Designing a nanobody against Photobacterium structural protein P5

The target is structural protein P5 from Photobacterium, or possibly one domain of it.

Target sequence: MNKNDAPRGIRNNNPLNIEFSTRNNWRGQVGSDGRFCIFQDDKFGFRAAARVLRSYQKRGINTIQSIVHTFAPSHENDSDHYANMVAKWSGYDKNKMLDVRNDDVAAKVIKAMARMEVGHKYTIGEVMEGVKLA

The binder is a nanobody of 116 residues, starting as: EVQLQASGGGLVQAGGSLRLSCAASRSLSSFRYMGWYRQAPGKQRELVASIISNGSLNYPDSVKGRFAISRDNAENTVYLQMNSLKPEDTAVYYCNTLDLANAEFWGQGTQVTVSS

This is the structural model for those sequences.
Amino acid sequence: MNKNDAPRGIRNNNPLNIEFSTRNNWRGQVGSDGRFCIFQDDKFGFRAAARVLRSYQKRGINTIQSIVHTFAPSHENDSDHYANMVAKWSGYDKNKMLDVRNDDVAAKVIKAMARMEVGHKYTIGEVMEGVKLA
Amino acid sequence: EVQLQASGGGLVQAGGSLRLSCAASRSLSSFRYMGWYRQAPGKQRELVASIISNGSLNYPDSVKGRFAISRDNAENTVYLQMNSLKPEDTAVYYCNTLDLANAEFWGQGTQVTVSS
């Protein structure tokens, strides 16, 4: 599959589909597609995701359930399925309180979220390259 | 641009109640997170209540059972009902939101003073 046929997040080097705002200036952001950020490289998309999750933790949003319902608010059934899959793929219970300041924890959660967002199974190493820059 | 207008503060005796309002310039559906924070002189700003899009609520132990956050989508307004107020609740109260891009917005504060 060439890049033009790939999911939006893959084409944008934005595996978590971080939405664009002029109030945010993400490291490695090179533009937007009108709604979502475009990054120079996937690692910067993972970095942005790690910083988003850490911002959530400061607000008491620190379980997979609460993280997913904040990050991907949609019809309740869709967000519930998203959270269930992230719990399954990350290996963490959906309601366990997590510390995403820990790079390993953040990377496992973000890897699972990226799989939901773009349908691609990134390696933990690819994800970690971005997380440790956050 | 998002504007948040917090109101409803005032002077109240210990044991009393107040209801704070935060009127948003945009539909509440445009926010991932809405929260109330407070800051007393010389102290750090702290969370007192939050609500996310699925209706899930969060409260620190210091206010749990006494404070309640709610929202009115028709009025684009978030509320904080404060009951059983204590002098320790005296602070400037601020509302806070995250939009769909996770950009943060703060309202102007409203003073709450609880006399003993």

Numbering is sequential along each chain, with no antibody scheme. The site on P5 combines helix residues, including V52, Y56, R59, H69, T70 and F71, with loop residues such as E19, R23, N24, I61 and P73. All structures and changes in binding described here are computed predictions, not laboratory measurements.

1. What does A101L+E104Y do to the starting design? In the binder's CDR3, A101 rests against target E19 and S21 and hydrogen-bonds through its backbone to N24, while E104 makes a salt bridge to target R59 and a backbone hydrogen bond to R23. The result is a large predicted loss, with no reliable placement of the binder. Leucine may crowd a tight spot and tyrosine cannot keep the salt bridge, so either could be responsible.

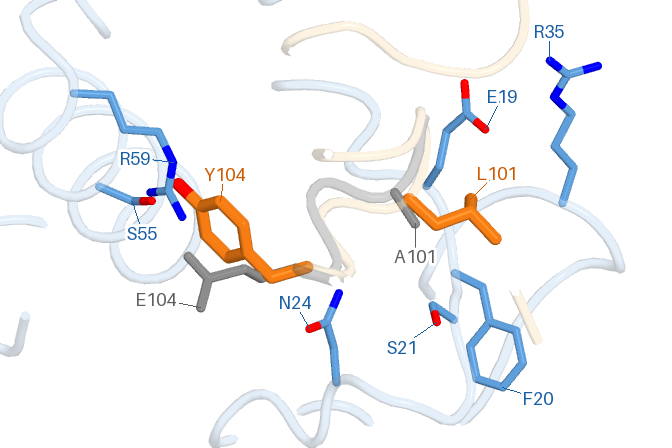
A101L+E104Y is laid onto the earlier pose, with old side chains gray, new ones orange, and target residues such as E19, S21 and R59 blue. The close-ups each come from a single predicted structure, whose polar contacts are dashed; the discussion ignores those that don't recur across predictions.

2. How about Y33F+L100F? Binder Y33, in CDR1, lies against target R59 and I61, whereas L100, in CDR3, only grazes target E19. Predicted binding is essentially unchanged, so the starting design stays. F33 keeps the same partners and F100 merely brushes target E19 and P73, suggesting that the tyrosine's hydroxyl is dispensable.

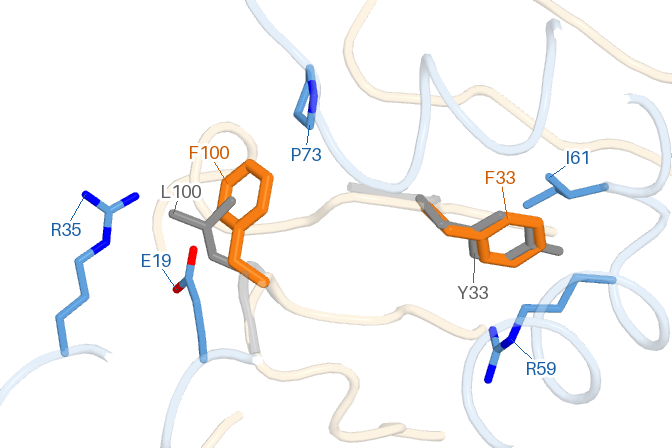
Y33F+L100F is shown with target E19, R59, I61 and P73.

3. What if that same leucine, just within reach of target E19, becomes tryptophan in L100W? A predicted loss follows. The new ring does settle against E19, but covering a carboxylate with a bulky, mostly nonpolar group may cost more than the contact returns.

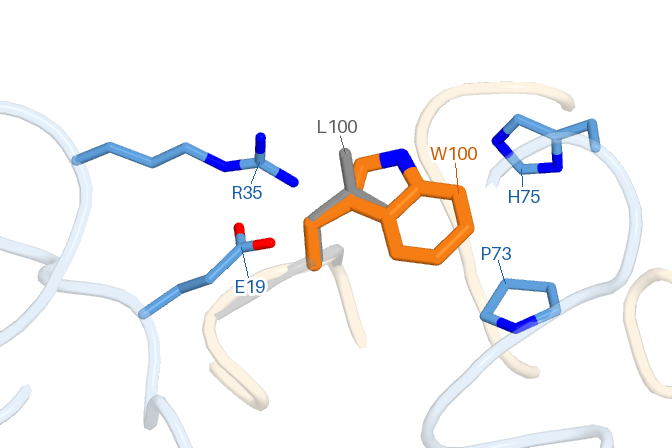
L100W appears beside target E19, R35, P73 and H75.

4. Does the kind of positive charge matter, as in R32K? This CDR1 arginine forms a salt bridge with target E19 and hydrogen-bonds to the backbone of target T70 and F71. The change brings a predicted gain, making this the best design so far. Lysine gives up the salt bridge, keeps the bond to F71 and lies against target T70 and P73. Its slimmer tip probably fits this stretch more easily.

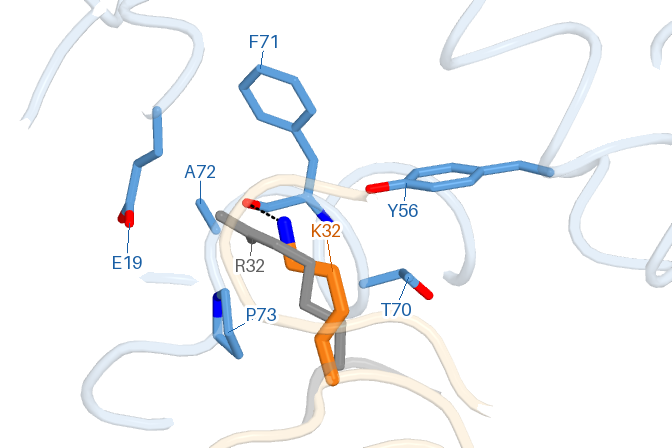
R32K is shown with target E19, T70, F71 and P73.

5. How does CDR2 respond to I52Y+N58Y? Binder I52 sits against target I61 and H69, and binder N58 skims target R59 and G60. The predicted loss is large, and no trustworthy complex emerges. Tyrosine may be too big for the isoleucine's place, though the two changes cannot be separated.

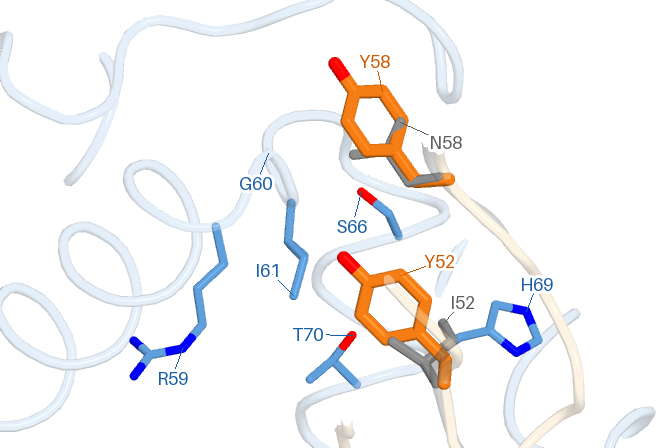
I52Y+N58Y is laid onto the earlier pose near target R59, G60, I61 and H69.

6. What comes of Y33F+A103V? Binder Y33 still leans on target R59 and I61, and A103, in CDR3, on target R23. Together the changes give a predicted gain, and both are carried forward. Each new residue keeps the old partners. Elsewhere, binder K32 gains a hydrogen bond to target Y56, while CDR3 loses some packing with target S21 and Y56 and its backbone bond to R23. Valine may cover the arginine's hydrocarbon stem better, but neither change is tested alone.

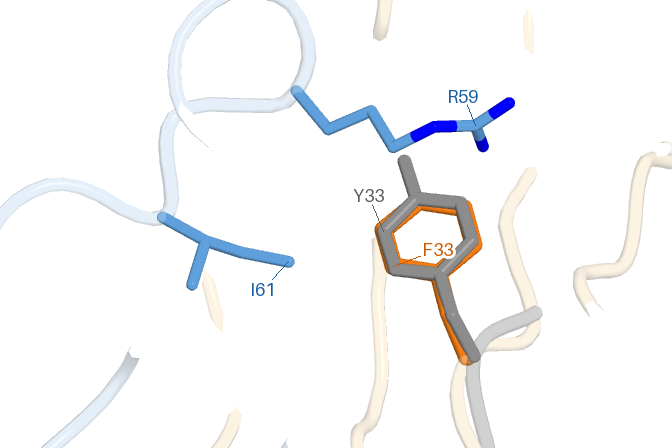
Y33F is shown with target R59 and I61.

7. Where does L98K+L100M lead? In CDR3, L98 nestles against target Y56 and R59, while L100 hardly reaches target E19 and P73. This candidate suffers a large predicted loss and cannot be placed with confidence. A likely cause is a positive lysine pressed against positive R59, although the methionine may contribute.

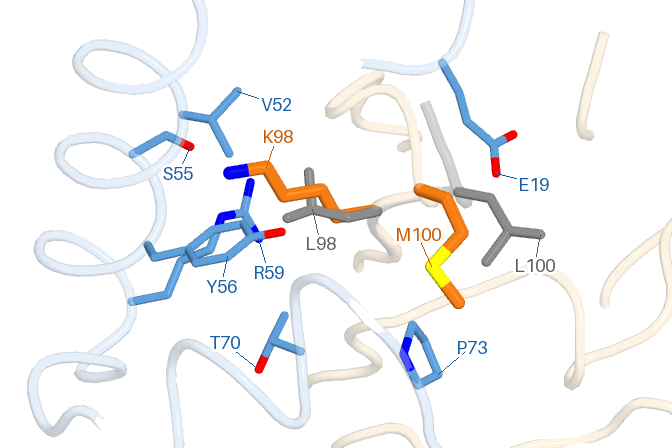
L98K+L100M is laid onto the earlier pose near target E19, Y56, R59 and P73.

8. What would you expect from N102H+F105D, both in CDR3? Binder N102 touches target V52 and hydrogen-bonds to Y56, and binder F105 rests on target R23. The answer is a predicted gain, and both changes join the best design so far. Histidine keeps the hydrogen bond while fitting against target V52, Y56 and F71, and aspartate forms a salt bridge with R23. Fuller packing, charge pairing or both could explain it.

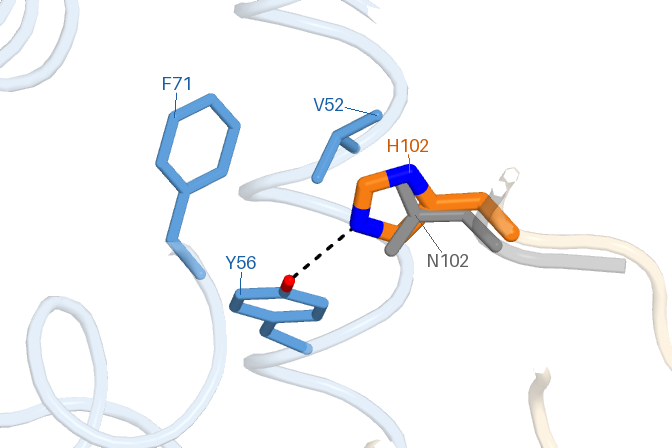
N102H appears among target V52, Y56 and F71.

9. What happens with H102V, which replaces the ring that meets target V52, Y56 and F71? A large predicted loss results, leaving no dependable pose. Valine is nonpolar like much of its surroundings, but it cannot hydrogen-bond to Y56 and probably lacks the ring's reach.

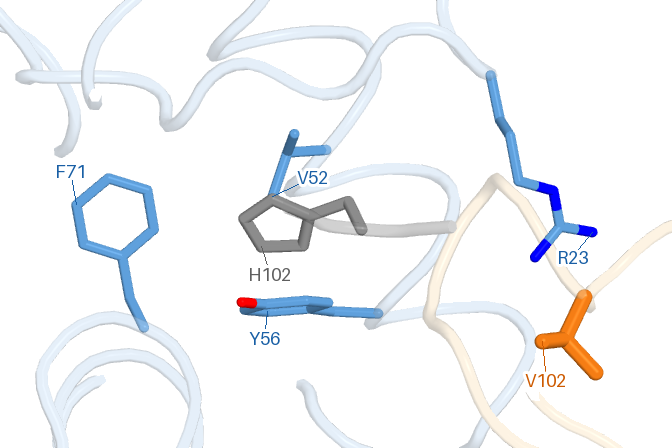
H102V is laid onto the earlier pose near target V52, Y56 and F71.

10. And H102S+V103W? The histidine occupies that same cluster, while binder V103 lies on target R23. Again the predicted loss is large and the binding arrangement uncertain. Serine may leave a gap, tryptophan may crowd its neighbours, or both.

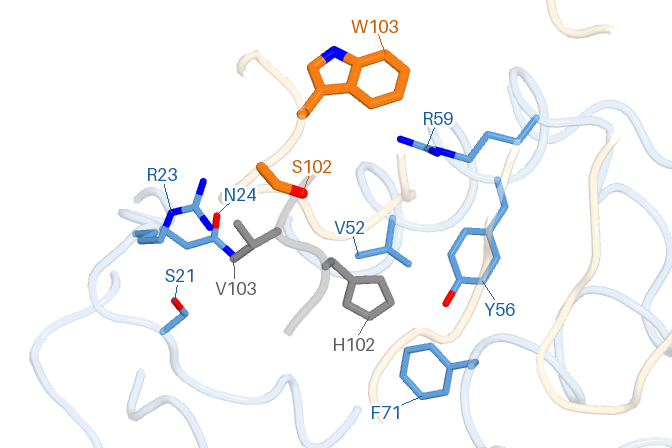
H102S+V103W is laid onto the earlier pose near target R23, V52, Y56 and F71.

11. How does V103S fare, putting a hydroxyl where valine meets target R23? It gives a predicted loss. Serine still touches R23 and adds a hydrogen bond to target N24, while binder K32 and E104 gain hydrogen bonds to target T70 and R23 respectively. Such bonds may only replace bonds to water, and so fail to repay valine's nonpolar surface.

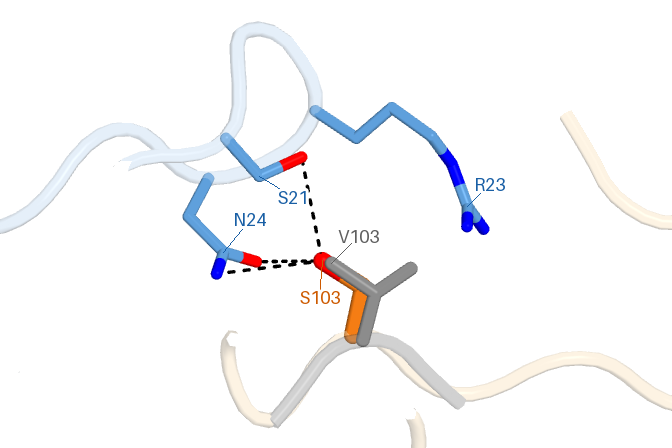
V103S is shown with target S21, R23 and N24.

12. What about L98T, which shortens the side chain lying against target Y56 and R59? This single change produces a large predicted loss, with no convincing complex. Since lysine here also accompanied a large loss, the position probably needs leucine's nonpolar bulk.

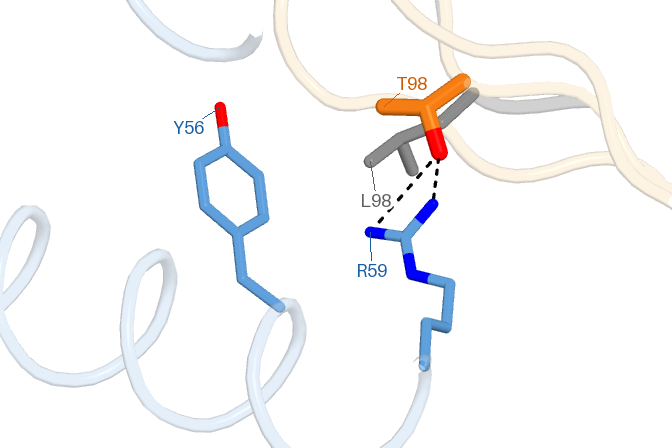
L98T appears beside target Y56 and R59.

13. Binder N96, at the base of CDR3, hydrogen-bonds to target R59, so what does N96R do? It causes a large predicted loss, and the binder finds no clear position. Arginine probably brings both crowding and charge repulsion to the place where R59 had a small, neutral partner.

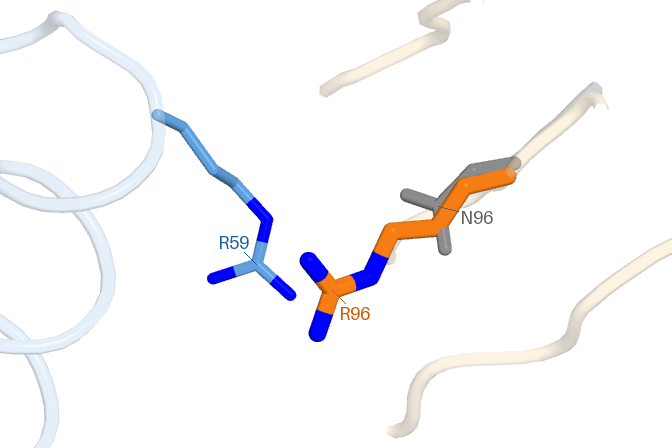
N96R is shown with target R59.

14. What follows from restoring two starting residues with F33Y+D105F? Binder F33 contacts target R59 and I61, and binder D105 pairs with target R23. The reversal comes out as a predicted loss. Tyrosine keeps the same neighbours, while phenylalanine trades the salt bridge for packing on R23. The missing charge pair is a plausible cause, but the hydroxyl may matter too.

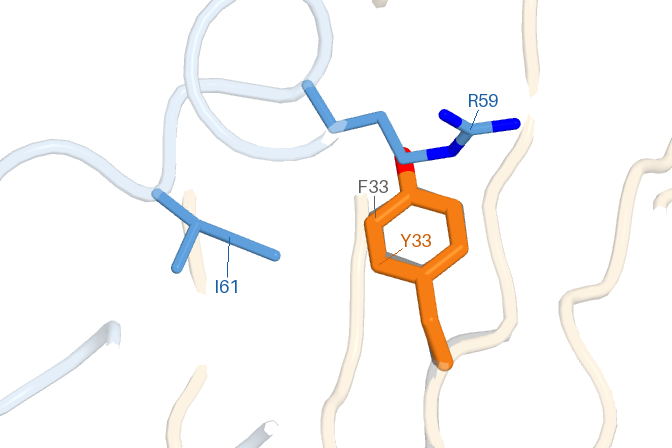
F33Y appears beside target R59 and I61.

15. What does F33Y+S53Y bring? Binder F33 again starts against target R59 and I61, and S53, in CDR2, only skirts target H69 and P73. The outcome is a predicted loss. Y33 keeps its partners, and binder Y53 and K32 both come to rest on target P73. These contacts do not explain the result.

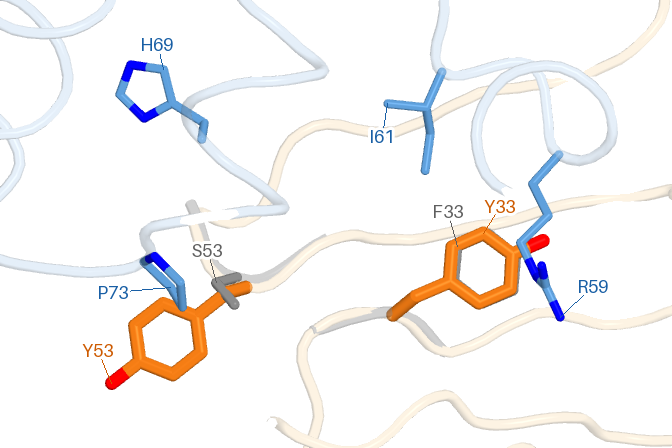
F33Y+S53Y is shown with target R59, I61, H69 and P73.

The best design overall is candidate 8, which carries R32K+Y33F+N102H+A103V+F105D. It shows a large predicted gain over the start and has a confidently modelled interface.

Final sequence: EVQLQASGGGLVQAGGSLRLSCAASRSLSSFKFMGWYRQAPGKQRELVASIISNGSLNYPDSVKGRFAISRDNAENTVYLQMNSLKPEDTAVYYCNTLDLAHVEDWGQGTQVTVSS

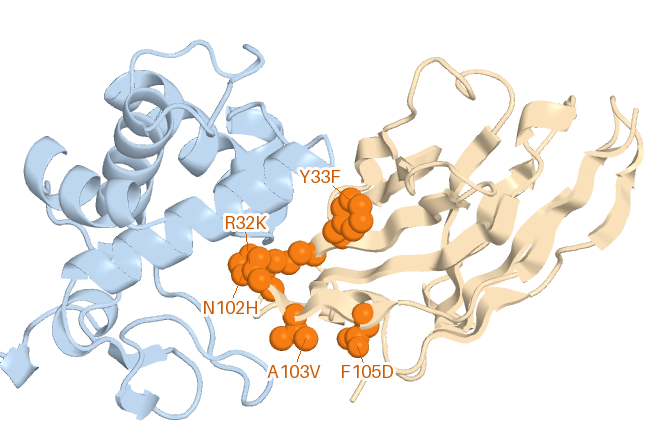
The whole final complex has the target in pale blue and the binder in pale orange, with side chains that differ from the start as orange spheres.

So what does this target want from a binder? The predictions favor an interface built around target Y56 and R59. On the binder, that means nonpolar leucine at 98 against both, and histidine at 102 to hydrogen-bond to Y56 while meeting target V52 and F71. Around R59, the favored design has a small polar residue at 96, an aromatic ring at 33 and an acid at 104. Lysine is preferred to arginine at binder position 32, beside target T70 and F71. Valine at 103 and aspartate at 105 appear to suit target R23, although they, like binder F33 and H102, arrived in paired changes.

The predictions argue against shrinking binder positions 98 or 102, placing positive charge near target R59, or putting serine at 103. Tryptophan at 100 is disfavored, and large aromatics at 52, 53, 58, 103 and 104 appear only in pairs with predicted losses. At this site, matching size and charge seems to do more for predicted binding than simply adding contacts.